Scientist: The target is an IS3/IS911 family transposase from Pseudomonadota: MNKKVTKFSPEVRERAVRLVREQRSEHPSMWAAVESIAPMIGCTPQTLHEWVKRDQVDHGERDGVTSDERERLKALEREVKELRRANEILKVASAFFAQAELDRRFKS

The starting antibody Fv, numbered sequentially along each of its heavy (HC) and light (LC) chains, is: VH: QVQLVQSGAEVKKPGASVKVSCKASGYTFTVYDINWVRQAPGQGLEWMGWIIPQDGKTNYAQKVQGRVTMTADTSTSTAYMDLRSLRSDDTAVYYCARTEFIDLETGTILIDVWGQGTTVTVSS VL: DIVMTQTPLSLSVTPGQPASISCKSSQSLLRSNGKTYLYWYLQKPGQPPQLLIYEVSNRFSGVPDRFSGSGSGTDFTLKISRVEAEDVGIYYCMQLFRNPLTFGQGTKVEIK

Predicted structure:
């Protein structure tokens, strides 16, 4: 089975996304709207869904940027872990400097 | 802490109109759909329609098409359902309910939060 | 419109015994994203409906693990492994696959 090599133009993609948005109220979810419209465009529902997600991110709209939100949550969890590790290092370092200062005072 | 609080019970005569309010709190009103569902005495649940508060677009069940108007006031986080030309068979408890989009990537959705219900009685 | 058919419409259960409710849809509720949009609600006397199970088998937050959902395509089942007094009410299946959203007729569960 040959893969399709034809790419959709930016104008076709923008129009497809607009059609999904215009018809969203006719469907219980974004996925339902995407599944209804993708055959009309000639792409897979997964492809159209990706176009909608990219458009939402690009325009900063509050539709729950979701695949990006999931990856953001994973990235934030990693960042929190790194910051907690750094904080522990700083705590240890601070205790070390406090002890060194205490030792200095008692020598004098 | 997500909450939908509805207006109080109404008694109406046939031919009148009723407007039920549904005030949302604890979440960003414009990013979730509001459904309206009614339940006649001793009967099951019947979906009436929904509104997308962000742009005001609606979808109405065929049975009430032409008699219902759903609106949303984003400044007060309140959805409204206006039912006109009331008939005795419109007597029901009217609920508002929020569609939550848990994960748009995977497409997980649910209707999780319901208002307490508003009893509308239509009698001559 | 997608017709949702529940059986039985009424169920009287001895406390501590299992209960099972069937829901059949007039067409598949499976979407191309691999999700099946079948939901179960419990409406206790005098209360609004509350969500029990979303997308066939996922228990909603706070729902006891004695509730379980299963099924695929058009045939779905809600099971209560041990019915308790607080489980009394009317159970509805509902589809979020296509407008208009539709509910089953409801199954009244009582303790005998």
């Amino acid at each position: 089975m040959n893969k399709k090599v034809t790419k959709f133009s930016p104008e076709v993609r923008e129009r497809a996304v607009r059609l999904v948005r215009e018809q969203r109220s006719e469907h219980p979810s974004m996925w339902a709207a995407v599944e209804s419209i993708a055959p009309m465009i000639g792409c897979t529902p997964q492809t159209l869904h990706e176009w909608v997600k990219r458009d939402q991110v690009d325009h900063g709209e509050r539709d729950g940027v979701t695949s990006d939100e999931r990856e953001r949550l994973k990235a934030l969890e990693r960042e929190v872990k790194e910051l907690r590790r750094a904080n522990e290092i700083l705590k240890v370092a601070s205790a070390f400097f406090a002890q060194a200062e205490l030792d200095r005072r008692f020598k004098s | 802490q997500v909450q939908l609080v509805q207006s109080g019970a109404e008694v109406k005569k046939p031919g009148a109109s009723v407007k039920v309010s549904c005030k949302a709190s604890g979440y960003t009103f414009t990013v979730y759909d509001i459904n309206w569902v009614r339940q006649a005495p001793g009967q099951g649940l019947e979906w009436m329609g929904w509104i997308i508060p962000q742009d005001g677009k609606t979808n109405y069940a065929q049975k009430v098409q032409g008699r219902v108007t759903m609106t949303a006031d984003t400044s007060t986080s309140t959805a409204y359902m206006d039912l006109r030309s009331l008939r005795s068979d419109d007597t029901a408890v009217y609920y508002c309910a929020r569609t939550e989009f848990i994960d748009l990537e995977t497409g997980t959705i649910l209707i999780d939060v319901w208002g307490q219900g508003t009893t509308v009685t239509v009698s001559s | 419109d997608i017709v949702m058919t529940q059986t039985p419409l009424s169920l009287s259960v001895t406390p501590g015994q299992p209960a099972s409710i069937s829901c059949k849809s007039s067409q598949s509720l499976l979407r191309s994203n691999g999700k099946t949009y079948l939901y179960w609600y419990l409406q206790k006397p005098g209360q609004p409906p509350q969500l029990l199970i979303y997308e066939v088998s996922n228990r909603f937050s706070g729902v006891p693990d004695r509730f379980s959902g299963s099924g695929s395509g058009t045939d779905f089942t809600l099971k209560i492994s041990r019915v308790e007094a607080e489980d009394v009410g009317i159970y509805y299946c509902m589809q979020l696959f296509r407008n208009p959203l539709t509910f089953g007729q409801g199954t009244k569960v009582e303790i005998k």

Colleague: All structures and binding effects here are computed, not measured.

Scientist: What comes of HC Thr58Pro with LC Leu101Tyr?

Colleague: The starting design, our reference, has no reliable placement on the target, so the old contacts are unknown. The pair is predicted to impair binding. The variant cannot be placed either, leaving the cause open.

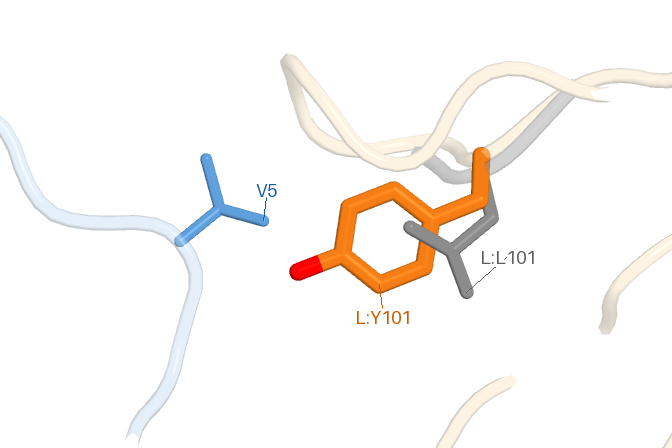
LC Leu101Tyr near target Val5, with the old binder overlaid on the new pose (old side chain gray, new orange, target blue). These views use one predicted model apiece and draw its polar contacts as dashes; the description keeps to bonds found in a majority of the models.

Scientist: And LC Arg98Glu, in CDR-L3?

Colleague: The arginine has no known partner, and reversing its charge leaves predicted affinity about level. The pose remains uncertain, and the reference stays.

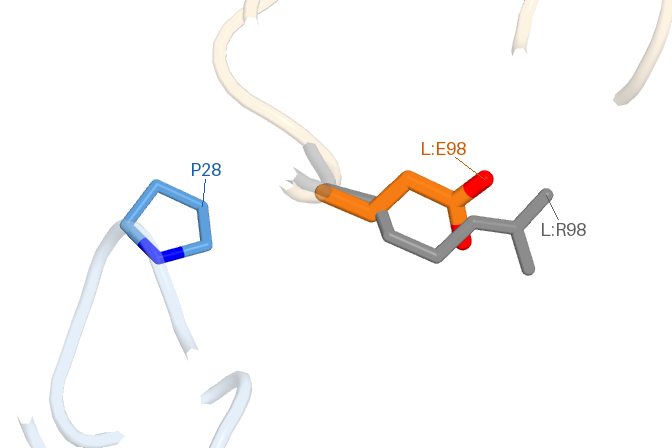
LC Arg98Glu near target Pro28, with the old binder overlaid on the new pose.

Scientist: What about HC Asp33Leu with LC Asn33Met?

Colleague: Two polar residues with unknown contacts become hydrophobic. The calculation disfavors this, with no dependable pose to show why.

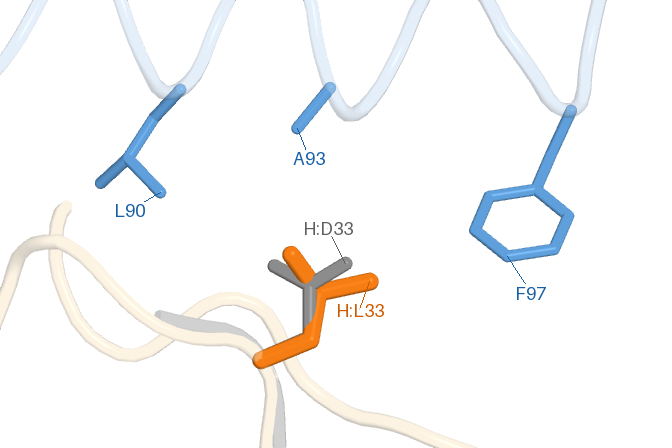
HC Asp33Leu overlaid in the new pose, with target Leu90, Ala93 and Phe97.

Scientist: Next come HC Phe101Glu and LC Phe97Trp.

Colleague: Neither phenylalanine has established contacts. The modelled interface improves, and this becomes the reference. In CDR-H3, HC Glu101 forms a salt bridge with target Arg24, rests against target Met30 and hydrogen-bonds to its backbone. LC Trp97 only grazes target Pro28 and Ala32. The glutamate plausibly anchors the pose, though this round cannot separate the changes.

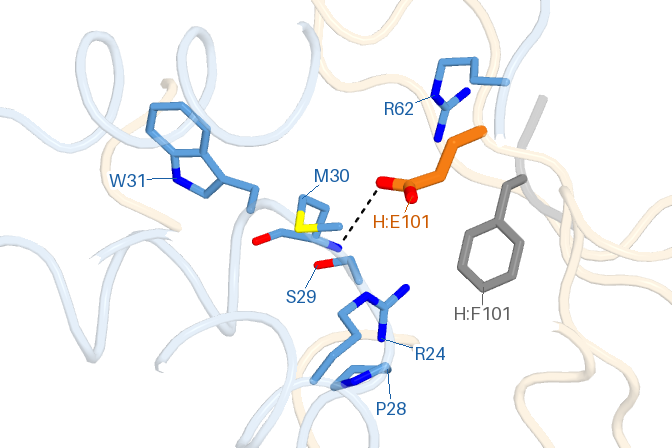
HC Phe101Glu with target Arg24, Ser29 and Met30.

Scientist: What does HC Thr106Phe do?

Colleague: This CDR-H3 threonine makes no lasting contact with the target. Predicted affinity rises, and the change is carried forward. The phenylalanine finds no consistent partner either, so contacts don't explain the gain.

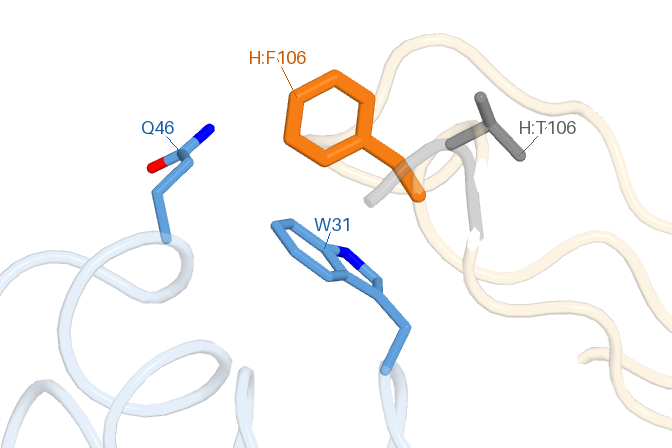
HC Thr106Phe with target Trp31 and Gln46.

Scientist: How about HC Ile109Phe, LC Arg31Trp and LC Arg98Tyr together?

Colleague: HC Ile109 leans on target Ser29, and LC Arg98 brushes target Pro28. LC Arg31 lies against the target's helical Trp31, Ala32 and Glu35, forming a salt bridge with that glutamate. The modelled interface deteriorates sharply, and the pose becomes unreliable. Tryptophan cannot keep the charge pair, a possible cause, but any of the three new rings could fit poorly.

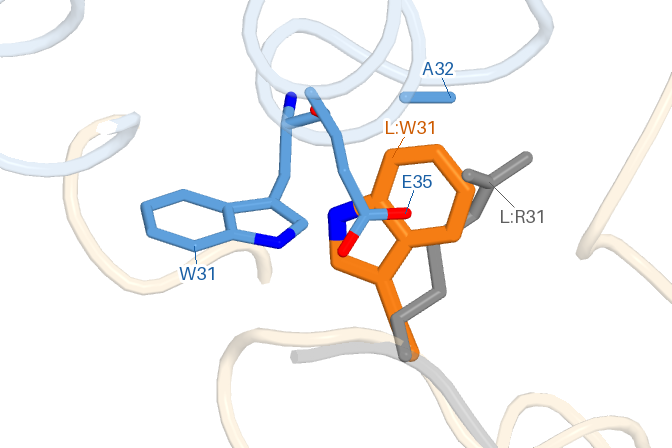
LC Arg31Trp laid onto the earlier pose, with target Trp31, Ala32 and Glu35.

Scientist: And HC Tyr27Phe, LC Ser61Thr and LC Arg98Glu?

Colleague: Of the old residues, only LC Arg98 reaches the target, lightly, at Pro28. The trio is predicted to improve binding, and all three enter the reference. The pose shifts, yet LC Glu98 still just brushes that proline and the others remain without stable partners. Their contacts offer no explanation.

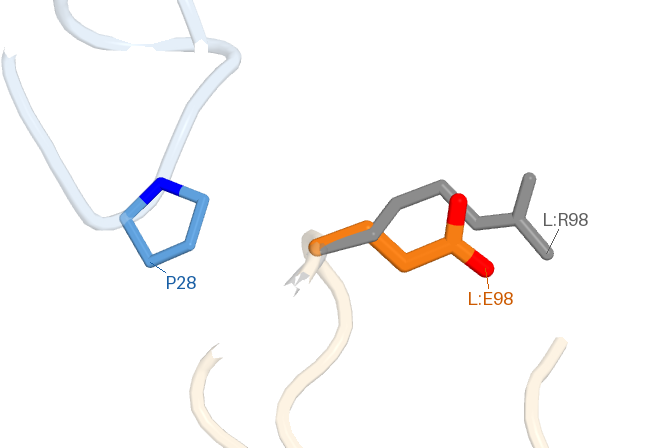
LC Arg98Glu overlaid in the new pose, beside target Pro28.

Scientist: What happens with HC Asp33Thr?

Colleague: This CDR-H1 aspartate forms a salt bridge with target Arg62. Predicted affinity falls steeply. Threonine has no regular partner, and the binder moves. HC Lys57 gains a hydrogen bond to the backbone of target Glu22, but HC Thr58 loses its bond to target Ser25, and HC Asn59 and LC Asn99 stop packing against target Glu26. Either the missing bridge or the movement could be responsible.

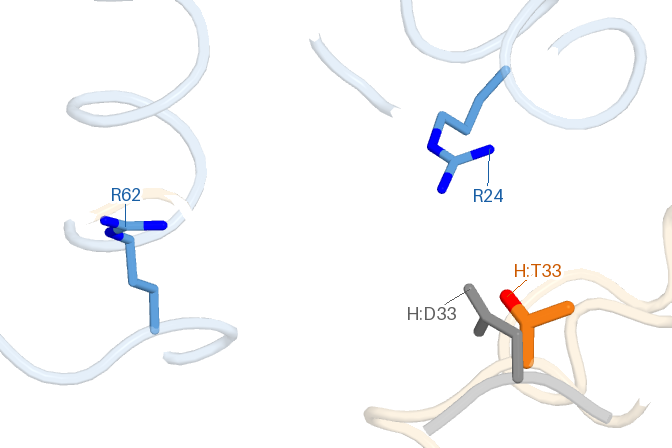
HC Asp33Thr with target Arg24 and Arg62.

Scientist: And HC Asp33Ser, replacing the same bridging aspartate?

Colleague: Predicted binding is essentially unchanged, and the reference keeps aspartate. Serine also gives up the bridge, so that loss alone cannot explain threonine's result. The pose shifts here too, but elsewhere only the packing of HC Asn59 against target Glu26 goes. Perhaps threonine's branched side chain disturbs its surroundings more.

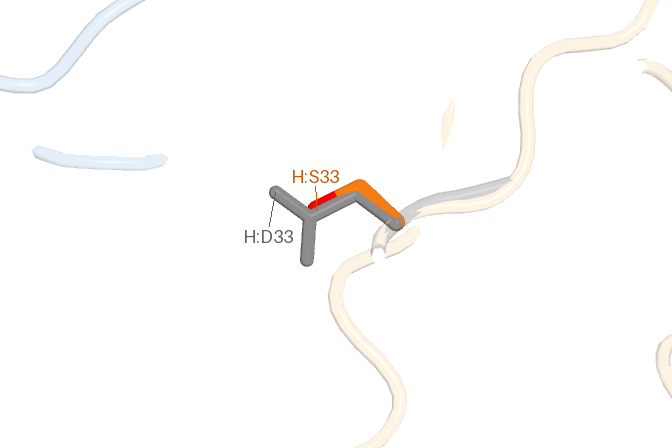
HC Asp33Ser overlaid in the new pose, with no target residue near enough to draw.

Scientist: What of HC Asp103Tyr with LC Arg31Trp?

Colleague: The aspartate skims target Lys53, while the arginine holds target Trp31, Ala32 and Glu35. The calculation strongly disfavors the pair, and no trustworthy pose remains. Both rounds containing LC Arg31Trp end this way, suggesting that the arginine matters, although neither isolates it.

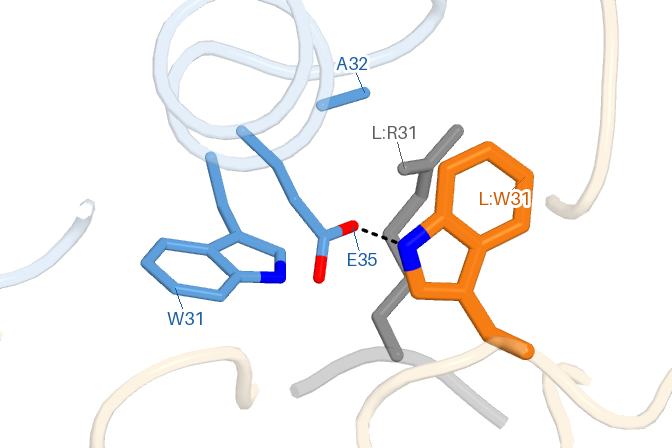
LC Arg31Trp with target Trp31, Ala32 and Glu35.

Scientist: How do HC Ile109Leu and LC Ser32Ala fare?

Colleague: The isoleucine sits against target Ser29, and the serine hydrogen-bonds to target Trp31 and Glu35. The modelled interface deteriorates. Leucine touches target Pro28 and Ser29, while alanine packs against target Glu35 and keeps only its backbone bond to it. As the pose shifts, HC Asp33 gains a bridge to target Arg24, but HC Asn59 loses its bond to target Glu26 and LC Leu101 leaves target Pro28. The missing serine hydroxyl may contribute.

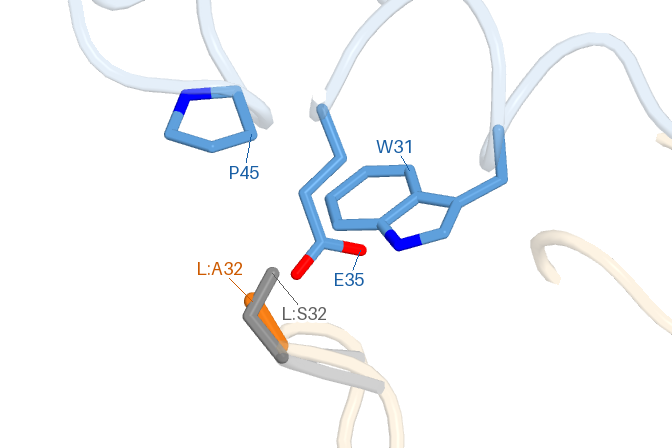
LC Ser32Ala with target Trp31, Glu35 and Pro45.

Scientist: And HC Asn59Gln with LC Glu98Trp?

Colleague: The CDR-H2 asparagine packs against and hydrogen-bonds to target Glu26, and the glutamate grazes target Pro28. Predicted affinity falls a long way. Glutamine keeps the packing without the bond, and tryptophan settles on target His27 and Pro28. Despite new contacts with target Arg24 and Glu22, the shifted binder loses hydrogen bonds from HC Thr58 and LC Asn99 to the target's Ser25–Glu26 stretch. Either larger side chain might displace that network.

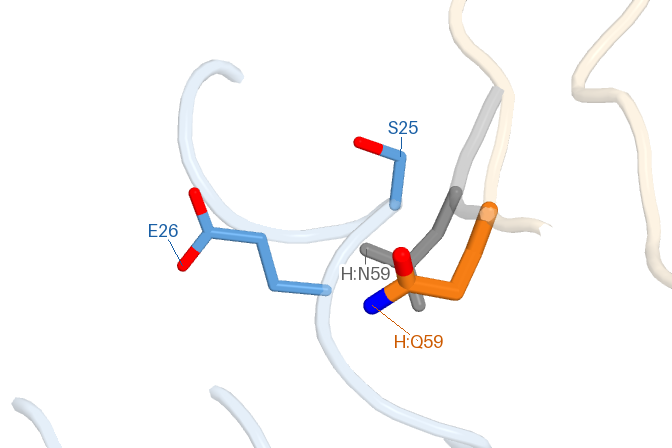
HC Asn59Gln with target Ser25 and Glu26.

Scientist: What about HC Trp50Tyr, HC Glu100Trp and HC Leu104Asn?

Colleague: HC Trp50 covers target Ser25, His27 and Pro28 and bonds to the serine's backbone, while the other two lack persistent contacts. The set is predicted to impair binding. Tyrosine bonds to the backbones of target Ser25 and His27 but stops packing against the histidine. HC Trp100 stays unengaged, and HC Asn104 skims target His49, Lys53 and Arg62. The pose moves, trading contacts elsewhere. The smaller ring may cover this patch less well, though its effect isn't isolated.

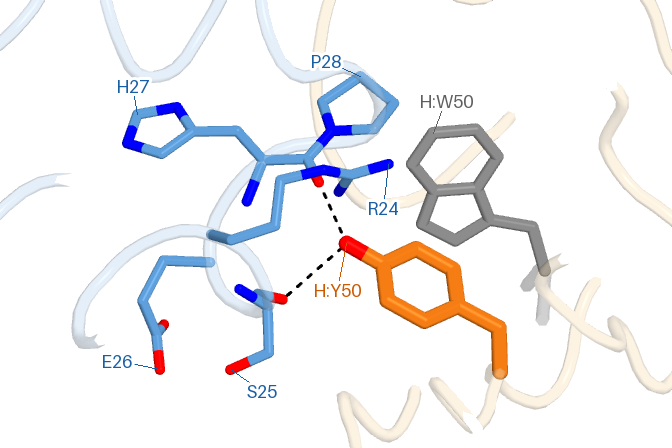
HC Trp50Tyr with target Ser25, His27 and Pro28.

Scientist: What follows from HC Glu101Phe with LC Glu98Gln?

Colleague: HC Glu101 pairs with target Arg24, touches target Ser29 and Met30, and bonds to the latter's backbone. LC Glu98 brushes target Pro28. The modelled interface deteriorates greatly. Phenylalanine merely rests on the arginine, while glutamine retains the light touch. In the shifted pose, contacts with target Glu26 and Trp31 are lost. Removing the HC carboxylate seems the likelier cause.

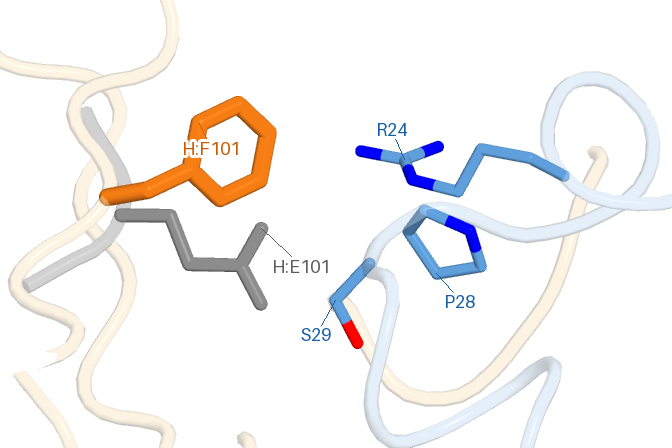
HC Glu101Phe overlaid in the new pose, with target Arg24, Pro28 and Ser29.

Scientist: And HC Glu101Phe alone, replacing that partner of target Arg24 and Met30?

Colleague: It is heavily disfavored by the calculation. The pose shifts, phenylalanine meets target Lys74 instead, and HC Ile52 leaves target Arg24. This isolates the glutamate's importance, probably because a phenyl ring can neither pair charges with arginine nor replace the hydrogen bond.

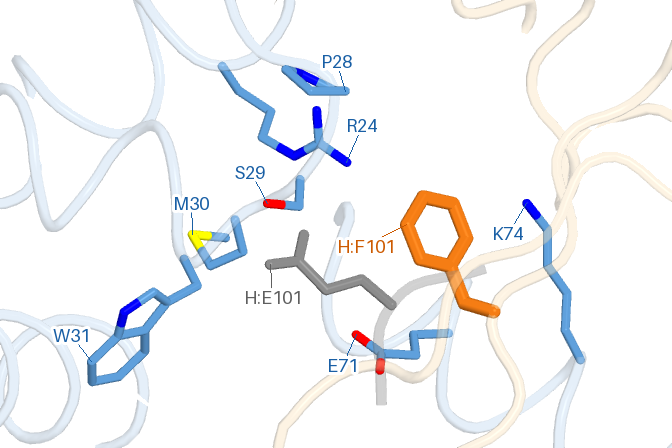
HC Glu101Phe with target Arg24, Met30 and Lys74.

Scientist: Which design is best overall?

Colleague: The one carrying HC Tyr27Phe, Phe101Glu and Thr106Phe with LC Ser61Thr, Phe97Trp and Arg98Glu. Its predicted binding is far better than at the start, with moderate confidence in the interface. Its sequence is: VH: QVQLVQSGAEVKKPGASVKVSCKASGFTFTVYDINWVRQAPGQGLEWMGWIIPQDGKTNYAQKVQGRVTMTADTSTSTAYMDLRSLRSDDTAVYYCARTEEIDLEFGTILIDVWGQGTTVTVSS VL: DIVMTQTPLSLSVTPGQPASISCKSSQSLLRSNGKTYLYWYLQKPGQPPQLLIYEVSNRFTGVPDRFSGSGSGTDFTLKISRVEAEDVGIYYCMQLWENPLTFGQGTKVEIK

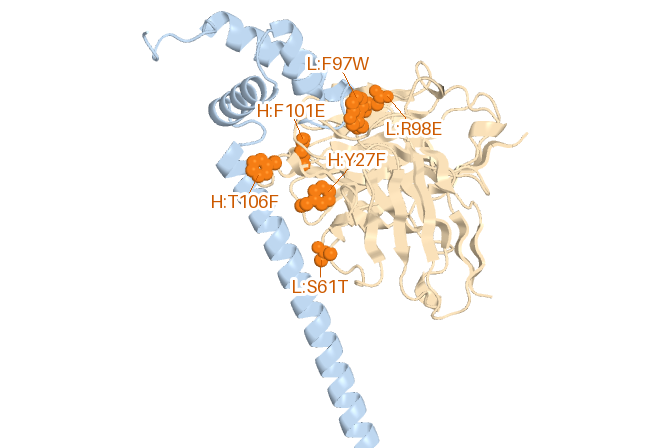
The final complex, with the target pale blue, the binder pale orange and side chains that differ from the start as orange spheres.

Scientist: So what does this target want?

Colleague: The predictions favor complementary charges on either side of the target's His27–Ser29 loop: glutamate at HC 101 for target Arg24, the best-supported preference, and probably arginine at LC 31 for target Glu35. Around the loop, they favor packing from a broad aromatic, HC Trp50, and from aliphatic HC Ile52, HC Ile109 and LC Leu101. Compact polar residues supply hydrogen bonds: HC Asn59 and LC Asn99 around target Glu26, and LC Ser32 at target Trp31 and Glu35. HC 33 accepts aspartate or serine.

The predictions argue against threonine there and phenylalanine at HC 101. Less certainly, since those changes came with others, they discourage tryptophan at LC 31, lengthening HC Asn59 and removing the hydroxyl of LC Ser32.